Designing a minibinder against a DUF424 family protein

A binding site made largely of beta strands poses a mixed chemical problem. Its nonpolar side chains are best shielded from water, while any polar side chain or backbone group that gets covered needs a new hydrogen-bonding partner. Here such a site belongs to a DUF424 family protein from a Candidatus Woesearchaeota archaeon, and the design facing it is a helical minibinder of 91 residues. All structures and changes in binding described here are computed, and none is confirmed by measurement.

Target sequence: MFYYKIHESHAGYLIAACDKSICGKTLKSKGLEFHVNPRFYKDKTASPTQMKKLLQIASSANLIGKDVVQLAVDLGLIDKENVIKIQGIPHAQVVVVQL

Starting binder sequence: SRREILKIEIETIKLVIELAEKRGILPMSDDKKIEISKKELNDIIRKVRKKLPGIDPKIIDAVVKQRAEPYRLMFLNVLKLNLIGLKKMLQ

The two are predicted to dock like this:
Amino acid sequence: MFYYKIHESHAGYLIAACDKSICGKTLKSKGLEFHVNPRFYKDKTASPTQMKKLLQIASSANLIGKDVVQLAVDLGLIDKENVIKIQGIPHAQVVVVQL
Amino acid sequence: SRREILKIEIETIKLVIELAEKRGILPMSDDKKIEISKKELNDIIRKVRKKLPGIDPKIIDAVVKQRAEPYRLMFLNVLKLNLIGLKKMLQ
Repeated sequence: MFYYKIHESHAGYLIAACDKSICGKTLKSKGLEFHVNPRFYKDKTASPTQMKKLLQIASSANLIGKDVVQLAVDLGLIDKENVIKIQGIPHAQVVVVQL
Repeated sequence: SRREILKIEIETIKLVIELAEKRGILPMSDDKKIEISKKELNDIIRKVRKKLPGIDPKIIDAVVKQRAEPYRLMFLNVLKLNLIGLKKMLQ
């Protein structure tokens, strides 16, 4: 299960999603500090099936957590070589640009 | 191409981060958003065009407009992490 928040813009939807277990934590790695801020990531919950549907309509997505990032990799939305880690926790973004 | 879009996005997010830091927005602040005026958006477009003269200006305009507006919905630390990720995608 995941937390997510939809951020609406004129350009479409930005989906911020995280694994439930890390929401609210501050992650630290080699001069990098990242707060998994509930105000950015936490509004609703989603199952893996629901998250798949959300990511398919997003104009962009910001994903943090082992399970939510793996879901996006499995869906072919993220190349695993492009995943970055903070304190061992994967982060990735999905970018869709329509020209 | 996808590489051109990534280059434009990287330059765009750099300029948005720069704008936020100039305003004194802190990475951990959850009560400040990076609002971008129409004038600031046009300035970003102009700067990206200068930085990437080999890319069609119409493509630059479209990508910057699509990408800069959602950045106002992100906190500064999210933007900085995204920049690191975008640079990795370009490699």

In the starting model, binder helix 3 lies against target H7 and S9 to A11, and against target V95, V97 and Q98. The next loop sets binder M74 and F75 on target F40. Helix 4 then meets a surface that includes target F34, I84 and Q93, while binder D30, in an earlier loop, forms a salt bridge with target R39. Each mutant carries one substitution in the binder, made on the best design so far.

The variant with L to N at position 86 shows much poorer predicted binding. Binder L86, in helix 4, rests against target Q93, and with asparagine there the complex cannot be modelled reliably. Asparagine is similar in size to leucine but polar, so the position probably needs a nonpolar surface, even though its partner is a glutamine. L86 stays.

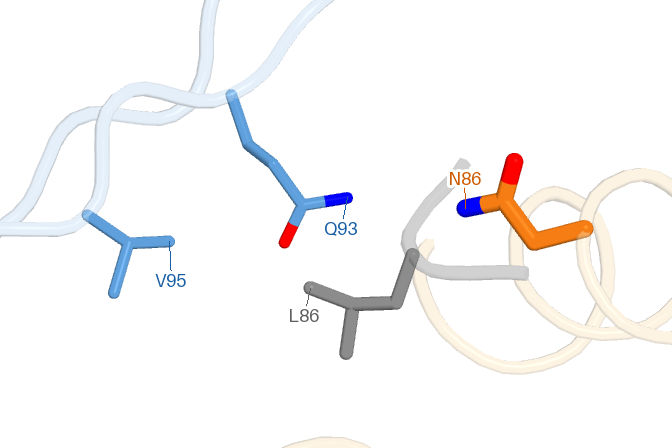
L to N at position 86, laid onto the earlier design's pose, with the old side chain gray, the new one orange, and target Q93 and V95 blue. Only one of the repeated predictions is pictured each time, with dashes for its possible hydrogen bonds; the text counts only contacts that most of the models share.

The mutant with G to L at position 85 should, by prediction, bind the target less avidly than the best design so far. Binder G85 only grazes target I84 and Q93, and the leucine version has no dependable bound arrangement. A glycine with little contact can look like a vacancy, but it may mark a place where the helix passes too close to the target to fit a bulky side chain.

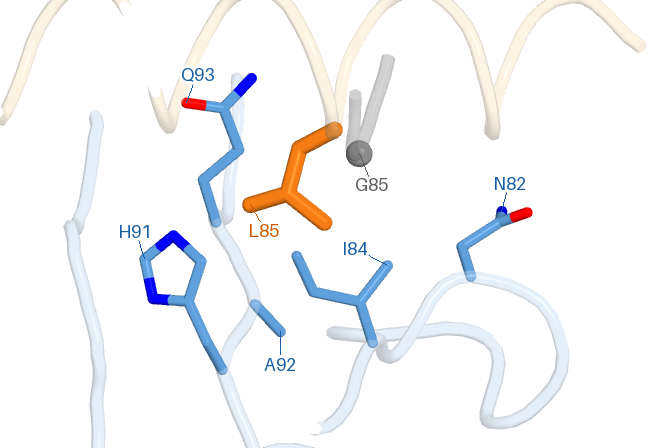
G to L at position 85, near target I84, H91 and Q93.

Applied to the best design so far, L to W at position 73 is predicted to disfavor binding. Binder L73, in helix 3, lies against target H7 and S9. Tryptophan leaves the binder's placement uncertain, so there are no new contacts to read. Its broad, rigid ring is plausibly too large for the space over this strand.

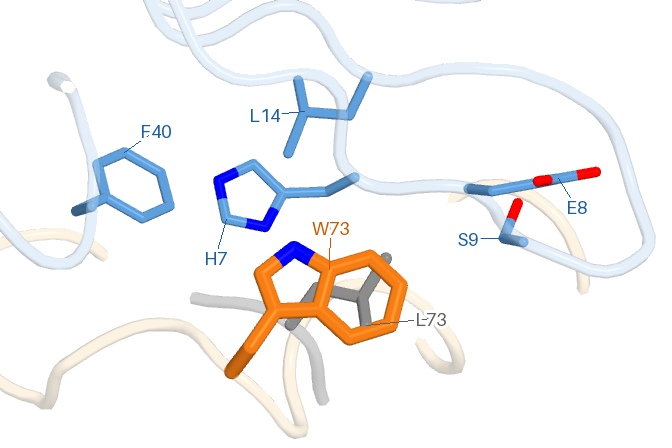
L to W at position 73, with target H7, S9, L14 and F40.

Due to G to K at position 85, the modelled interaction is severely undermined. The glycine's light touch on target I84 and Q93 again gives way to a complex with no trustworthy geometry. Since both leucine and lysine do harm, crowding is the likely common cause, and lysine may add the cost of burying a charge.

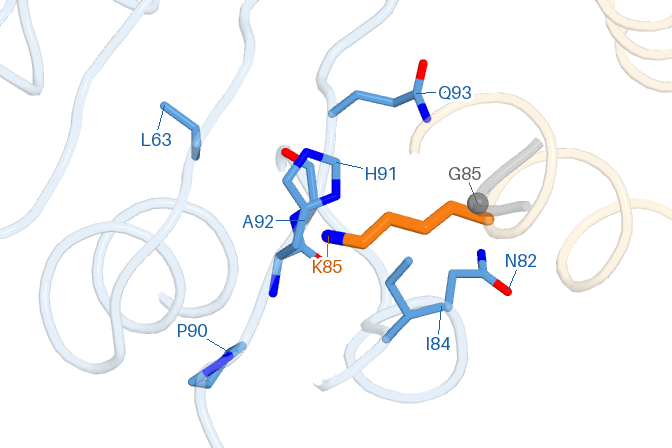
G to K at position 85, laid onto the earlier design's pose among target N82, I84, H91 and Q93.

Taken on its own, K to E at position 88 appears to disfavor binding in the prediction. Binder K88, in helix 4, contacts target N82 and I84 and hydrogen bonds to the backbone of target V83. Glutamate keeps only the contact with target I84. Lysine can donate a hydrogen bond to a backbone carbonyl and a carboxylate cannot, which probably accounts for the loss.

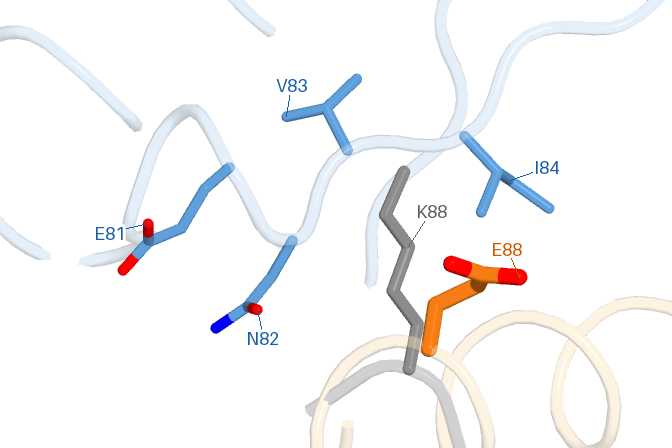
K to E at position 88, beside target N82, V83 and I84.

The likely effect of M to L at position 28 is that computed binding gets neither appreciably stronger nor weaker. In this binder loop, methionine touches target H35, whereas leucine touches target E33. One contact seems to be traded for another of similar worth, and M28 is retained.

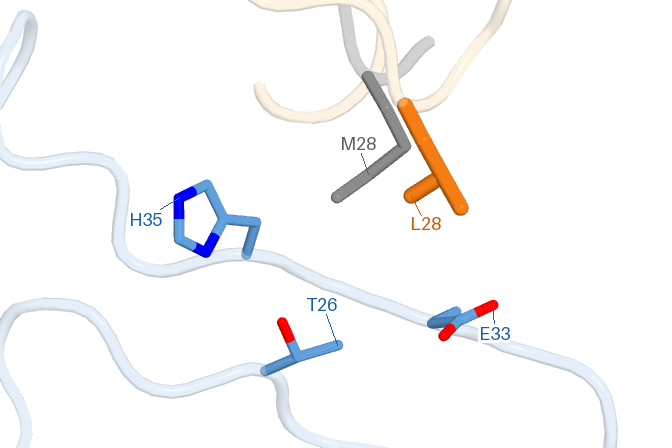
M to L at position 28, with target T26, E33 and H35.

The variant with V to Y at position 78 is predicted to show far poorer binding. Binder V78, early in helix 4, nestles against the rings of target F34 and F40, and no convincing complex emerges with tyrosine. Aromatic neighbors do not guarantee room for another ring, and this one probably pushes the two surfaces apart.

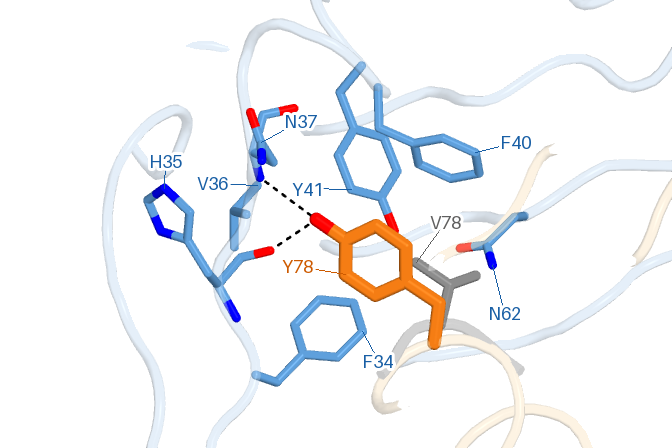
V to Y at position 78, among target F34, F40, Y41 and N62.

The mutant with L to M at position 73 is expected to bind the target much as the best design so far does. Methionine keeps the leucine's contacts with target H7 and S9 and also reaches E8, while binder D30 loses its packing against target R39. Set beside tryptophan, this suggests that the site accepts a flexible nonpolar chain of moderate size. L73 stays.

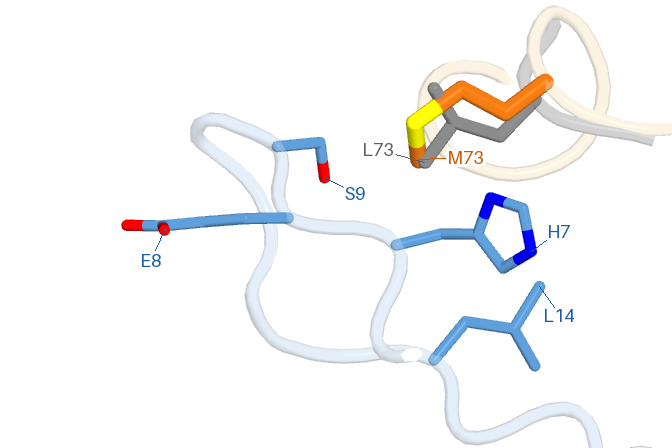
L to M at position 73, alongside target H7, E8 and S9.

Applied to the best design so far, R to Q at position 67 is roughly binding-neutral in the model. Binder R67, in helix 3, lies across target V95 and V97, whereas glutamine makes no persistent contact. Elsewhere, binder M28 picks up target E33 and binder E69 hydrogen bonds to target H10. Either these gains compensate or the arginine contributes little. The starting sequence remains the best design so far.

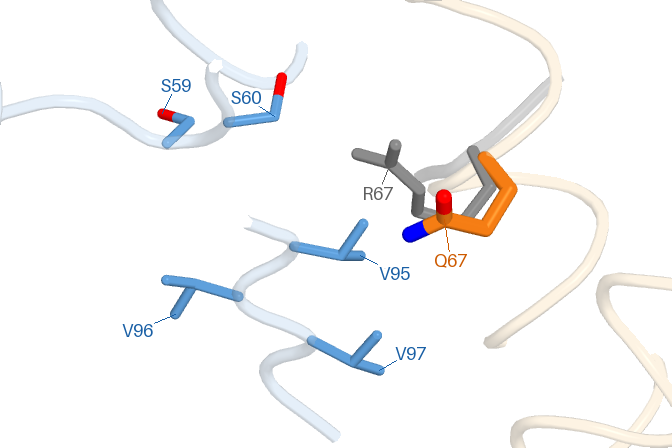
R to Q at position 67, near target V95 and V97.

Due to N to D at position 77, the predicted interaction is reinforced. Both side chains sit in helix 4 against target F34, but aspartate adds a hydrogen bond to the backbone of target H35. Binder M28 also gains target E33, while binder L81 loses target I86. Aspartate has nearly the shape of asparagine and is a stronger acceptor for a backbone NH, so it likely adds a bond without needing more room. D77 is carried forward.

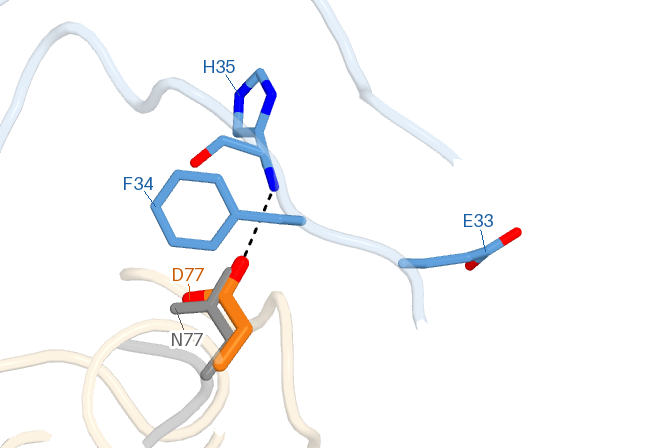
N to D at position 77, with target E33, F34 and H35.

Taken on its own, L to W at position 81 appears to disfavor modelled binding. Binder L81, in helix 4, fits against target F34, I84 and H91. Tryptophan gives up target H91, adds target S29, L32 and I86, and hydrogen bonds to the backbone of target E33. Meanwhile, packing is lost between binder D77 and target F34, binder I84 and target L32, and binder Q66 and target V97. The large ring seems to win its own contacts by displacing others, which is why a residue must be judged along with the whole interface.

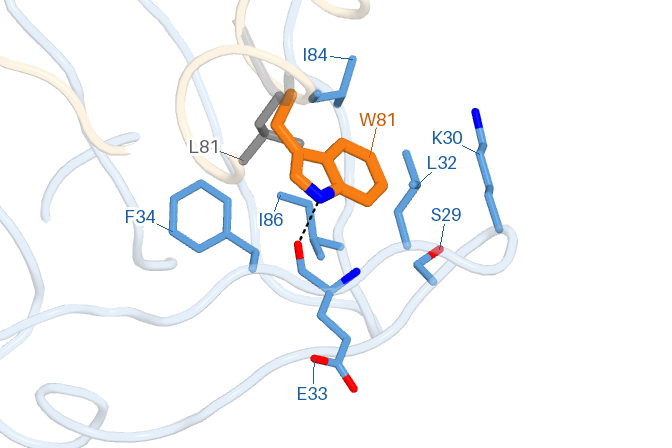
L to W at position 81, among target S29, L32, E33, F34, I84 and I86.

The likely effect of V to S at position 63 is that predicted binding gets weaker. Binder V63, in helix 3, merely brushes target V97 and L99, and serine holds no lasting contact. Binder Q66, about a turn away, also loses its contact with target V97 and its hydrogen bond to the backbone of target Q98. The valine may help hold the target's largely nonpolar tail where Q66 can reach it.

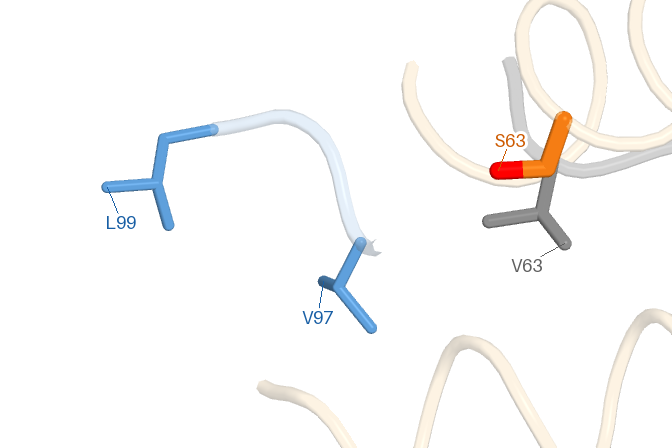
V to S at position 63, beside target V97 and L99.

The variant with F to W at position 75 shows poorer computed binding. Either ring, projecting from the loop before helix 4, contacts target N37, R39 and F40. With tryptophan, binder L81 regains target I86, but binder M28 loses target E33 and binder D77 loses its bond to the target H35 backbone. The extra bulk probably shifts the neighboring residues enough to break that bond.

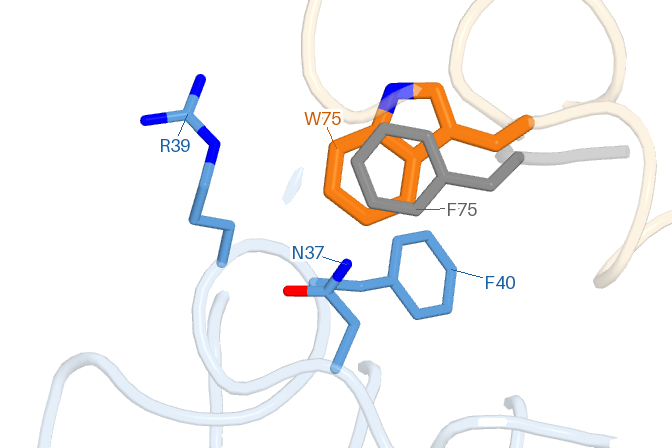
F to W at position 75, with target N37, R39 and F40.

The mutant with E to I at position 69 is expected to bind less avidly than the best design so far. Binder E69, in helix 3, leans on target S9 and H10, while isoleucine finds no stable partner. A new hydrogen bond from binder D30 to target N37 evidently does not make up for this. A branched hydrocarbon seems ill suited to this polar turn of the target.

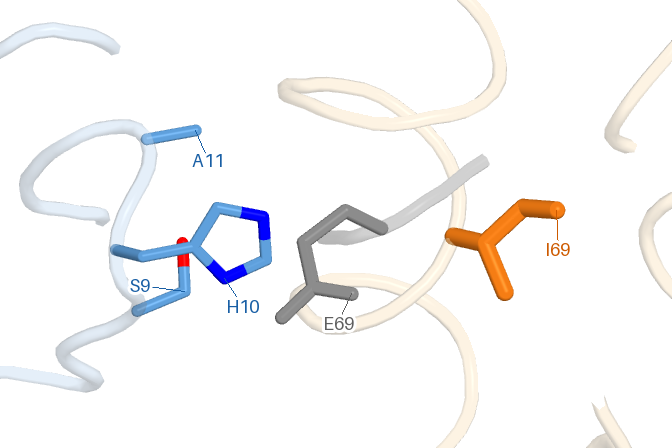
E to I at position 69, near target S9, H10 and A11.

Applied to the best design so far, D to W at position 77 is predicted to disfavor binding strongly. The aspartate touches target F34 and bonds to the target H35 backbone, whereas the tryptophan mutant cannot be placed on the target with any assurance. An indole cannot stand in as the acceptor of that bond, and is probably too bulky as well.

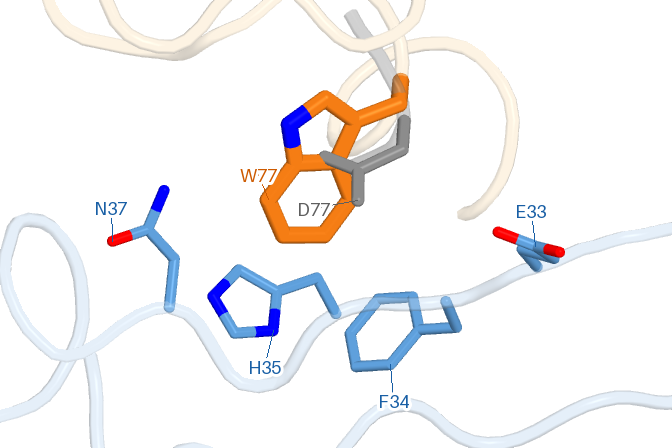
D to W at position 77, beside target F34, H35 and N37.

Due to E to D at position 69, the computed interaction is reinforced. Aspartate keeps the contacts with target S9 and H10 and adds hydrogen bonds to target S9 and to the backbone of target H10 and A11. Packing of binder R67 on target V95 and of binder L73 on target S9, both seen in the starting model, also reappears. The charge is unchanged, so the likely advantage is geometric: a chain shorter by one carbon sets the carboxylate among the donors of the turn, which isoleucine cannot engage. D69 is carried forward with D77.

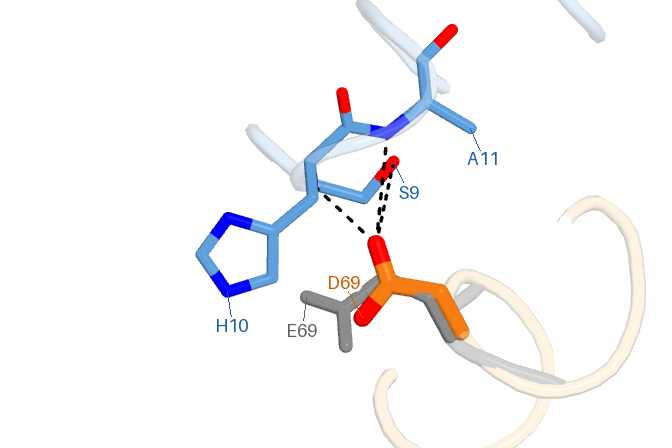
E to D at position 69, with target S9, H10 and A11.

Taken on its own, V to I at position 78 appears to be about binding-neutral in the prediction. Isoleucine meets target F34 and F40 as valine does, and binder D30 gains a backbone hydrogen bond with target R39. The space apparently tolerates one more carbon, though not a tyrosine ring. V78 stays.

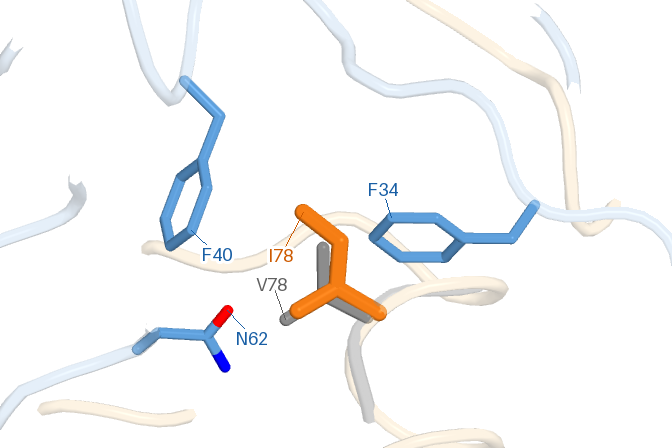
V to I at position 78, near target F34, F40 and N62.

The likely effect of P to L at position 70 is that predicted binding gets stronger. In the best design so far, this helix 3 proline only skims target S9, A11 and L14, whereas leucine settles against target S9. Binder Q66 gains target A11, although binder I5 loses target L99 and binder R67 loses target V95. Leucine may fill the space better, and it supplies the backbone NH that proline lacks, which could steady the helix. This mutant cannot separate the two explanations. L70 is carried forward.

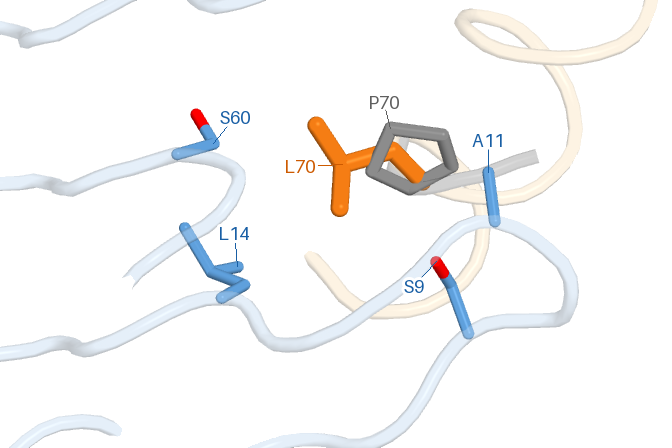
P to L at position 70, among target S9, A11 and L14.

The variant with D to E at position 77 shows poorer modelled binding. Glutamate still touches target F34 but loses the hydrogen bond to the target H35 backbone, while binder L81 regains target I86. Charge alone is evidently not enough. Read with asparagine and tryptophan, this suggests that the position rewards a carboxylate on a short chain. D77 stays.

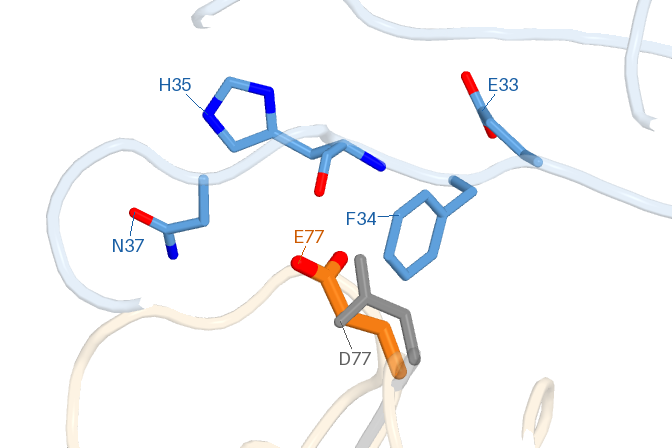
D to E at position 77, alongside target E33, F34 and H35.

The best design overall combines N to D at position 77, E to D at position 69 and P to L at position 70. It is predicted to bind far better than the starting design, and its interface is modelled with confidence.

Final binder sequence: SRREILKIEIETIKLVIELAEKRGILPMSDDKKIEISKKELNDIIRKVRKKLPGIDPKIIDAVVKQRADLYRLMFLDVLKLNLIGLKKMLQ

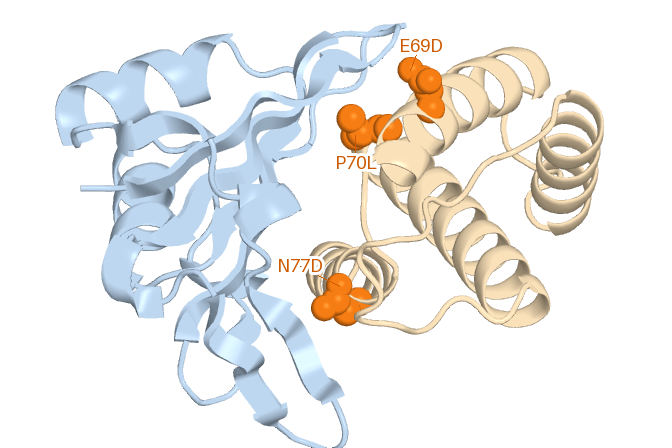
The whole final complex, with the target pale blue, the binder pale orange, and the side chains that differ from the start as orange spheres.

The predictions favor a binder with a closely fitted nonpolar center and short acidic side chains that reach the target's backbone. Aspartate is preferred at binder position 77, bonding to target H35, and at position 69, where the bond to target H10 persists in the final model. Glutamate does less well at both. In the center, the favored binder residues are phenylalanine at 75 against target F40, valine or isoleucine at 78 against target F34 and F40, and leucine at 81 against target F34, I84 and H91. Around them, the models favor leucine at 70 and leucine or methionine at 73 near target S9, valine at 63 by the target's tail, glycine at 85, leucine at 86 against target Q93, and lysine at 88 as a donor to the target V83 backbone.

The predictions argue against larger aromatic side chains at binder positions 73, 75, 77, 78 and 81, and against bulk at 85. They also disfavor polar replacements at 63 and 86, a branched nonpolar residue at 69, and an acid at 88.